The surface covered by this minibinder is an exposed β-strand edge and its flanking helices on the putative universal stress protein UspA from Nonlabens ulvanivorans. The 63-residue binder pairs its first strand with that edge and rests its first helix beside it. All structures and binding outcomes described here come from computation, not measurement.

Target sequence: MKKILLPTDFSKASINAMEYAVQLFKNEKCTFYVLNTYEPVALYTSTTYGNDPGLDLEIGELFKKKSKEQVQKVIDEVSSKYEDEHHHYKVISTFNMLSIEVNQLVKDYNIELIIMGDKWSYWS

Starting binder: QLLIIFVDENGRISIRPVPLKNGDDRTSPERIKEILEKVRKLNPDADFALEALEAAAEAAASQ

The predicted pose of the binder on its target:
Amino acid sequence: MKKILLPTDFSKASINAMEYAVQLFKNEKCTFYVLNTYEPVALYTSTTYGNDPGLDLEIGELFKKKSKEQVQKVIDEVSSKYEDEHHHYKVISTFNMLSIEVNQLVKDYNIELIIMGDKWSYWS
Amino acid sequence: QLLIIFVDENGRISIRPVPLKNGDDRTSPERIKEILEKVRKLNPDADFALEALEAAAEAAASQ
């Protein structure tokens, strides 16, 4: 069972990366970990002073829900186009910086390969 | 070393090794060759770039 990490920001490049991964491992037992890290930019700009802590929790839950929905949507689109009974998909939606989350997941799941869109430059 | 394959909006690829924390978590040389062979079959136009990547990975492994 090969374990492949697919970070996505839902851009065309990231969807191309997912399609590439599925084709690269055609007929092979693979688990694709599809990762979206929703960025803290909205929290930076909206959480200065005097905010409602309950509102911050609600905003965070909305970002997570949206992230999960969008990840599942792209999985459904790619998997229906490239059907393969050997492929399994896992949704990972996390409030984190991409590079930190990738390093964590590589260790936690023994990731063998990362395939991602070139717009998300997270490695220096 | 772990490999990253980057894909652009036109479907072109590039491959780079990822520096892992502590530098000791490596995809085995056999697994790297397997991955690169699959890439060659899917992207015949990338053959020269793959040779450079293999040479760079070998140089990094000598550290």

Mutations are always in the binder, and each variant is compared with its parent, the best design up to that point.

## Variant 1

What does I4E/S14T/R31F do to the starting design?

Predicted binding is essentially unchanged, so the parent stays. In the first strand, binder E4 gives up isoleucine's contact with target M116 but hydrogen-bonds to target Y122 and W123. In the first helix, binder F31 lies against target E112, where arginine forms a salt bridge. Second-strand position 14 has no lasting contact either way. Gains and losses may cancel.

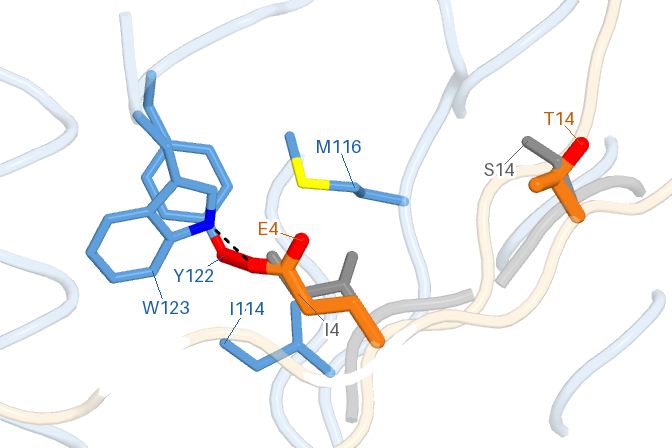
I4E and S14T with target I114, M116, Y122 and W123, showing old side chains in gray, new ones in orange and target residues in blue. Throughout, dashed lines are the polar contacts of just the one model drawn; the text follows the consensus of the predictions, so the two can differ.

## Variant 2

How does L2I/F6G/E9D compare with the parent?

Predicted affinity increases, and this variant becomes the parent. At the start of the first strand, binder I2 keeps leucine's contacts with target V106, E112 and I114 and adds I111 and L113, suggesting that its branched shape suits this largely nonpolar patch. Farther along, binder G6 loses most of phenylalanine's contact with target M116 and D118. Binder loop residue D9 gains a hydrogen bond to the backbone of target A13. No single mutation can take the credit.

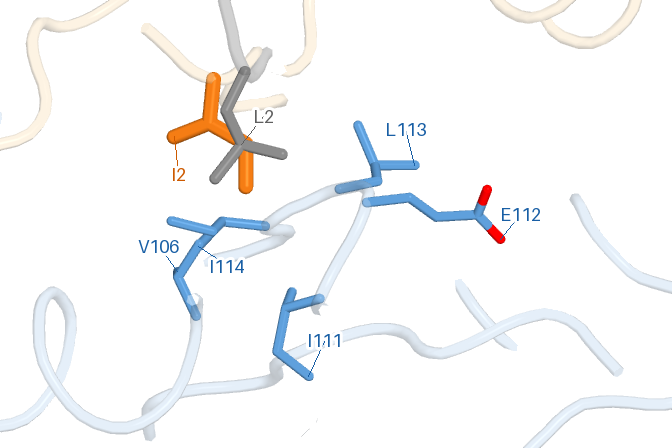
L2I among target V106, I111, E112, L113 and I114.

## Variant 3

What follows from R31F/N43S?

The pair is predicted to boost binding and is carried forward. Binder F31 exchanges the salt bridge with target E112 for packing against both E112 and L113. In the loop after the first helix, binder S43 preserves asparagine's hydrogen bond to target Y20. Covering a leucine with an aromatic ring may help, but R31F also appears in the neutral variant 1, so any benefit could depend on context or come from serine.

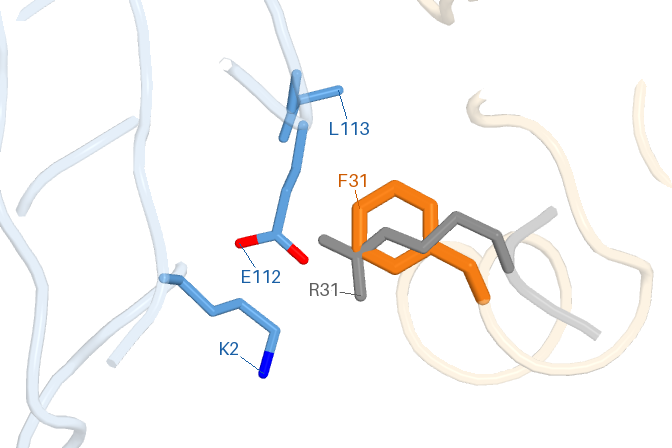
R31F beside target K2, E112 and L113.

## Variant 4

How does the design respond to I2A/L42M?

Predicted binding is much weaker, and the parent stands. Binder A2 only grazes the patch around target I111 and I114 that isoleucine fills. In the first helix, binder M42 still meets target Y20, Q23 and L24, as leucine does. Lost nonpolar bulk at position 2 is therefore the likelier cause.

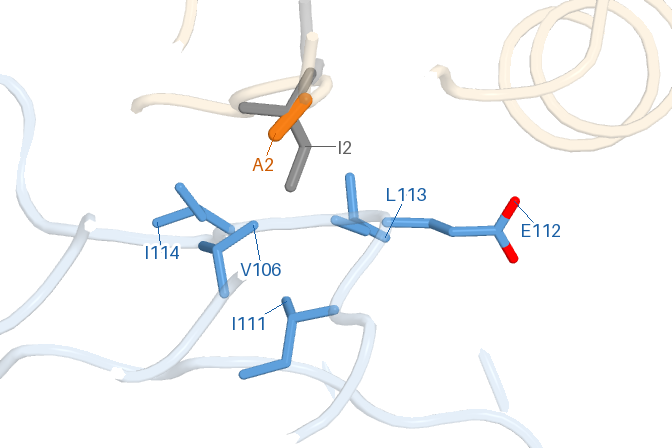
I2A with target V106, I111, E112, L113 and I114.

## Variant 5

What is the effect of D9M/R16F/V39F?

This set is predicted to be severely damaging and is dropped. Binder M9 still touches target A13 and N16 but loses the hydrogen bonds to them. In the second strand, binder F16 settles against target W120, which arginine hardly reaches. In the first helix, binder F39 extends beyond target L24 to Y20, while binder I5 loses its contact with that tyrosine. Both crowding and lost hydrogen bonds are plausible causes.

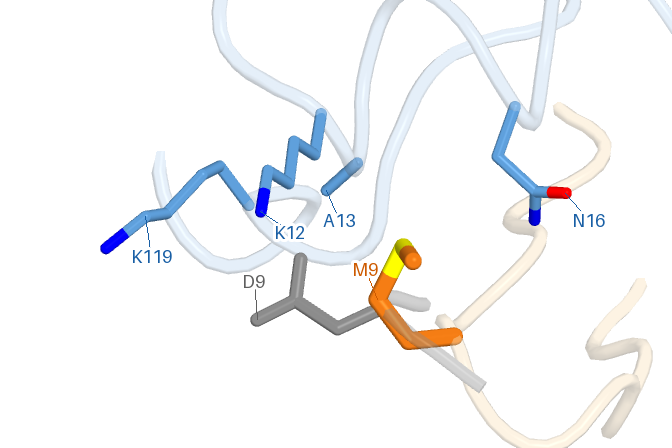
D9M near target K12, A13, N16 and K119.

## Variant 6

Where does I5M/D9E/L42F leave predicted affinity?

Predicted affinity decreases, so the parent is kept. In the first strand, binder M5 retains the backbone pairing with target I114 and M116, but its side chain trades target L113 for L24. Binder E9 loses the hydrogen bonds to target A13 and N16, and binder F42 touches the same residues as leucine. Methionine may fit the center of the interface less snugly, though its effect is not isolated.

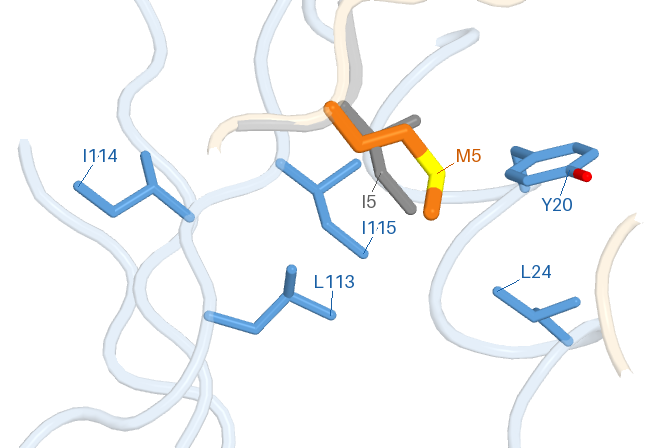
I5M with target Y20, L24, L113, I114 and I115.

## Variant 7

What happens with I13S/R16K/R26P?

These mutations are predicted to diminish binding and are left behind. Binder loop residue R26 touches target N110 and hydrogen-bonds to the backbone of I111; proline, which has no hydrogen-bond donor, loses both interactions. In the second strand, binder S13 stays against target Y20 and adds a hydrogen bond, while binder K16 makes no lasting contact. A loosened loop, or less nonpolar cover for the tyrosine, could explain the decline.

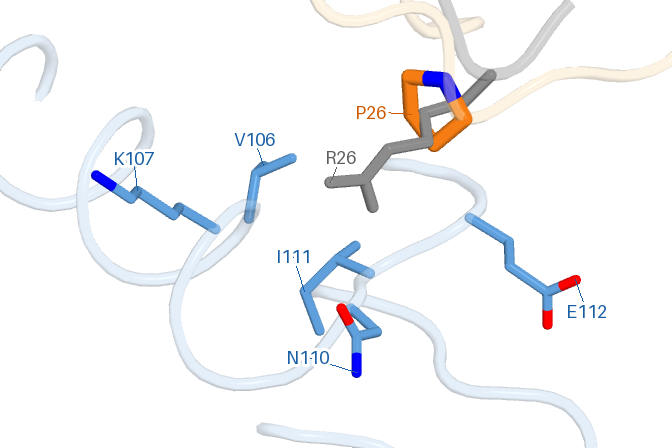
R26P near target V106, K107, N110, I111 and E112.

## Variant 8

What does R16F do alone?

It is predicted to be tolerated, with no clear gain, and the parent stays. Binder R16 only brushes target W120, and here phenylalanine finds no stable partner. This suggests that the large loss in variant 5 owes more to D9M or V39F.

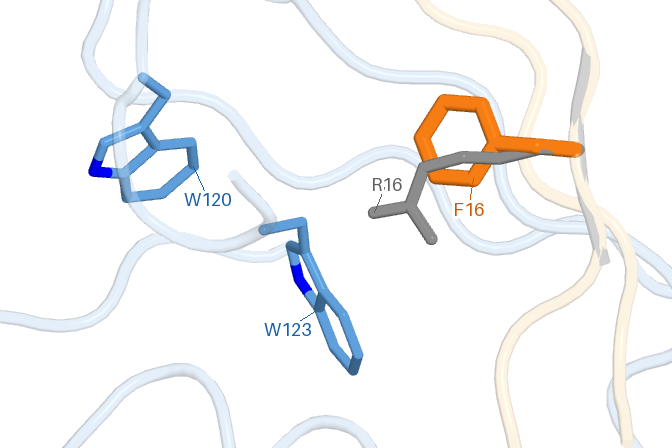
R16F with target W120 and W123.

## Variant 9

How does I2P/V7L/N10V fare?

Predicted affinity decreases sharply, and the variant is discarded. Binder P2 loses isoleucine's contacts with target I111, L113 and I114. Near the other end of that strand, binder L7 keeps valine's contacts, including target A17 and Y20, while loop position 10 stays at the fringe of target N16. As with alanine, poor filling at position 2 is the leading suspect.

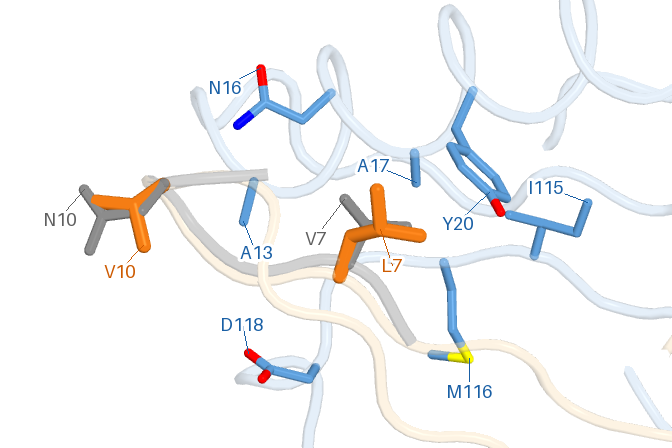
V7L and N10V with target residues including A13, N16, A17 and Y20.

## Variant 10

Does R16M shift predicted binding?

Predicted binding stays about level, and the parent is retained. Methionine loses arginine's faint contact with target W120 and forms no steady replacement. Together with R16F, this suggests that the interface depends little on a positive charge at binder position 16.

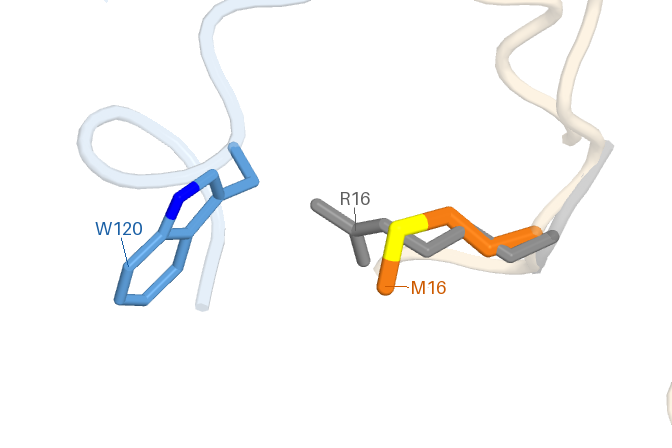
R16M near target W120.

## Variant 11

What comes of I2P/I4Q/K21P?

Binding is predicted to be far weaker, so the parent remains. Binder P2 again loses target I111 and L113. Binder Q4 keeps contact with target I114 and M116 and adds W123, while binder loop residue P21 loses a backbone hydrogen bond to target N103. The recurrence of a large loss points toward position 2, although it never changes alone.

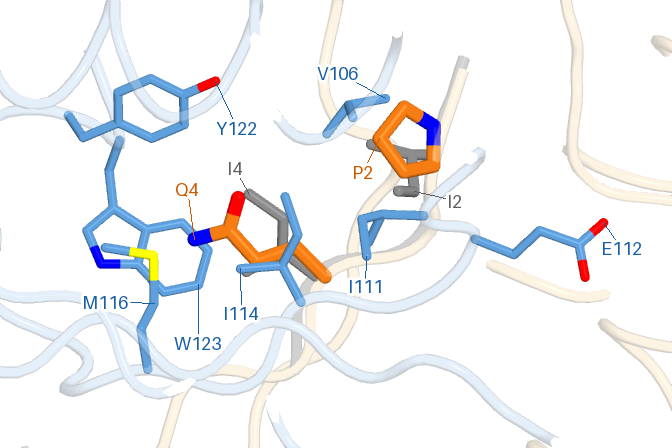
I2P and I4Q with target residues including V106, I111, I114, M116 and W123.

## Variant 12

How does D9E/I13V/K21P compare with the parent?

It is predicted to be advantageous and becomes the new parent. Binder E9, a return to the starting residue, keeps its contacts with target K12 and N16 but loses the hydrogen bond to A13. Binder V13 still meets target Y20, and binder P21 rests on target N103 without lysine's backbone hydrogen bond. These contacts do not explain the gain. The result does suggest that D9E and K21P are not, by themselves, the trouble in variants 6 and 11.

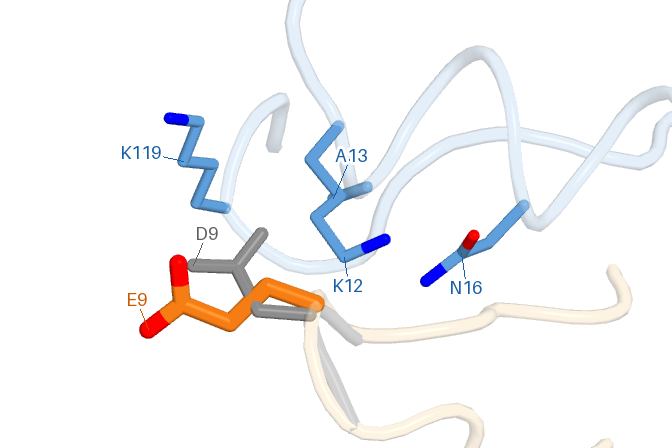
D9E beside target K12, A13, N16 and K119.

## Variant 13

What is the outcome of I4E/K41A/L53D?

Predicted binding is weaker, and the set is not kept. Binder E4 stays against target I114 and M116, exchanging contact with W123 for a hydrogen bond to Y122. Binder positions 41 and 53, in the first and second helices, have no stable target contact before or after. Since the set containing I4E in variant 1 is neutral, the cost may lie in the binder's own fold, as aspartate is a poor substitute for a helical leucine.

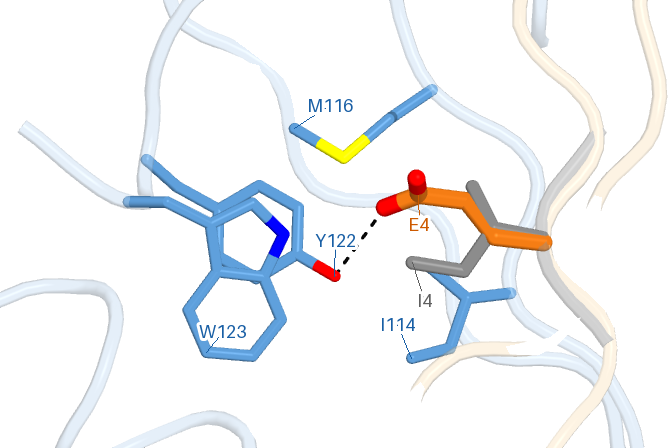
I4E with target I114, M116, Y122 and W123.

## Variant 14

What does P17F do?

It is predicted to diminish binding, so proline stays. Neither residue at this second-strand position engages the target, though binder F31 loses a contact with target K2. The effect is presumably indirect, perhaps because proline helps set the shape of the binder's backbone.

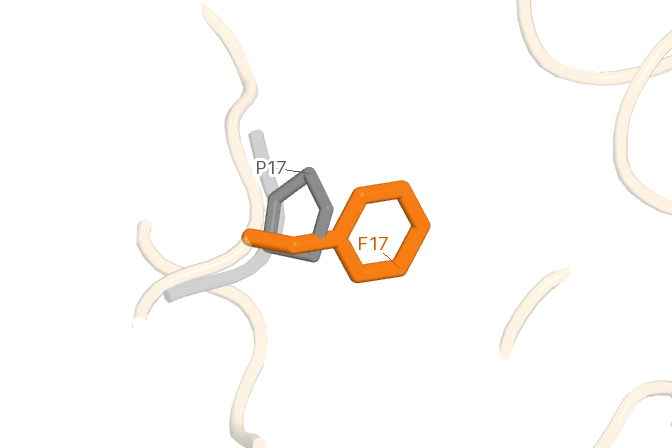
P17F, with no target residue close enough to draw.

## Variant 15

How does the interface respond to V7R/N10Y/V39I?

Predicted affinity falls steeply, and the parent stands. Binder R7 keeps the strand pairing but loses valine's contact with target N16; binder Y10 makes no lasting contact, and binder E9 loses its hydrogen bond to that same asparagine. Binder I39 only skims target Y20 and L24, whereas valine sits against L24. Larger side chains may fit poorly at either valine site, but their effects cannot be separated here.

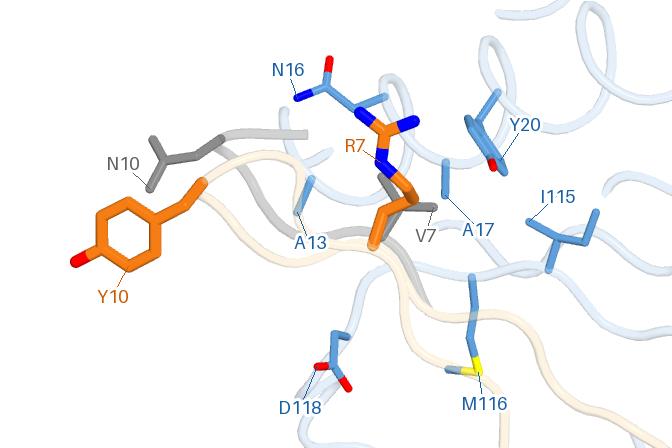
V7R and N10Y with target residues including N16, A17, Y20 and D118.

## Variant 16

What is the effect of E37A?

Predicted binding is stronger, and the mutation is carried forward. Neither side chain at this first-helix position holds a target contact, although binder R26 gains a hydrogen bond to target N110. Alanine favors helices and removes a negative charge, so an indirect benefit is plausible, but the local contacts offer no explanation.

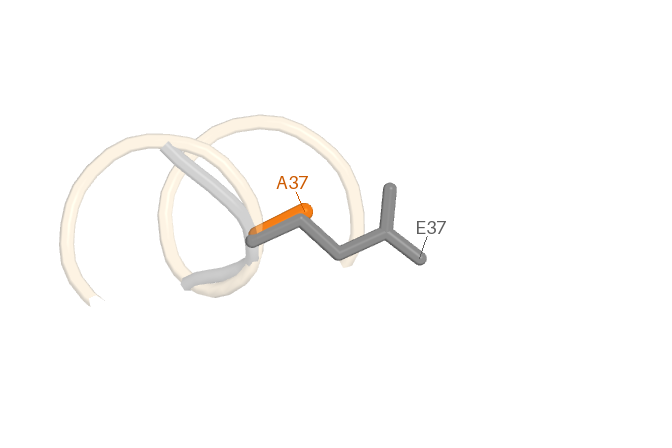
E37A, with no target residue near enough to show.

## Variant 17

What follows from R26L/K38R/L42R?

The combination is predicted to be damaging and is set aside. Binder L26 keeps contact with target V106 but loses the hydrogen bond to N110. In the first helix, binder R38 preserves the salt bridge to target E28 and hydrogen-bonds to the backbone of L24, but brings its positive charge close to target K2. Binder R42 adds a hydrogen bond to target Q23 while still covering Y20 and L24. The lost loop bond, repulsion and charge on a nonpolar surface may outweigh the new bonds.

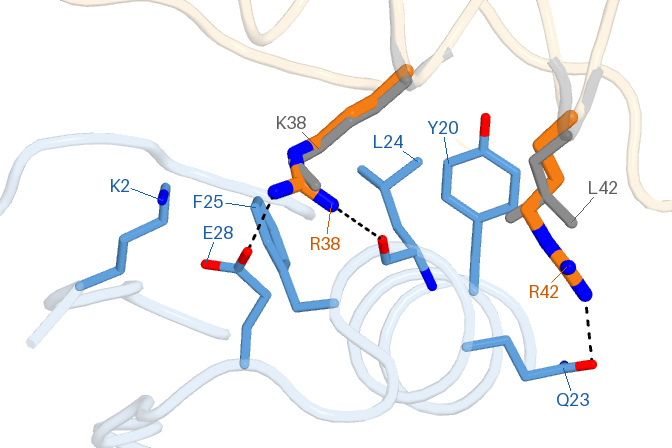
K38R and L42R with target K2, Y20, Q23, L24, F25 and E28.

## Variant 18

How does V39Y fare?

It is predicted to diminish binding greatly, and valine is retained. Binder Y39 touches target Y20 instead of L24. This isolated mutation suggests that the space between the binder and target helices suits a small nonpolar side chain, which also fits the large losses in the variants containing V39F and V39I.

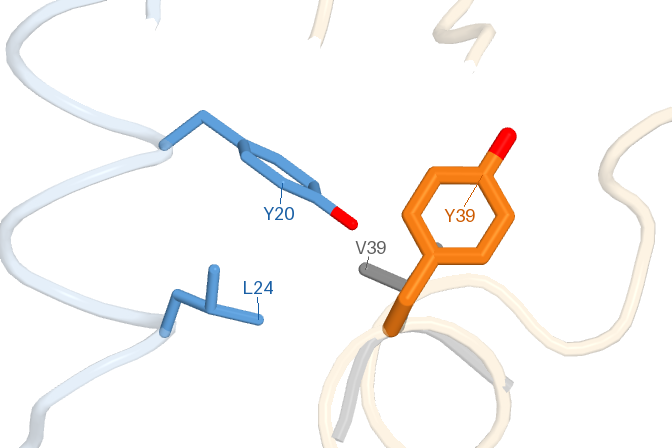
V39Y beside target Y20 and L24.

## The best design and what the target favors

Variant 16 is the best overall, with much stronger predicted binding than the starting binder. It carries L2I/F6G/I13V/K21P/R31F/E37A/N43S, position 9 having returned to glutamate.

Final binder: QILIIGVDENGRVSIRPVPLPNGDDRTSPEFIKEILAKVRKLSPDADFALEALEAAAEAAASQ

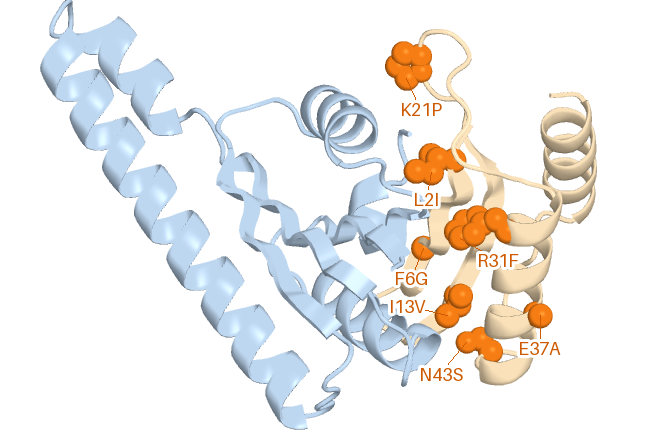
The final complex, with the target in pale blue, the binder in pale orange and side chains that differ from the start as orange spheres.

The predictions favor a binder that extends the target's sheet, with backbone hydrogen bonds from binder L3, I5 and V7 to target I114, M116 and D118. Branched nonpolar side chains appear to suit this strand: binder I2 in the patch formed by target V106 and I111 through I114, binder I5 against target Y20, L113 and I115, and binder V7 against target N16, A17 and Y20. These preferences are inferred from combined mutations.

Along the binder's first helix, the favored design keeps a compact V39 against target L24 and nonpolar residues at positions 31, 35 and 42. Polar contacts border this core: binder E34 and K38 form salt bridges with target K2 and E28, respectively, and binder S43 and R26 hydrogen-bond to target Y20 and N110. Binder position 16 is permissive, while P17 and A37 are favored without any steady target contact.

The predictions argue most strongly against alanine or proline at binder position 2 and added bulk at position 39. With less certainty, they also disfavor arginine at position 7, paired arginines at 38 and 42, and removing the hydrogen-bond donor at 26.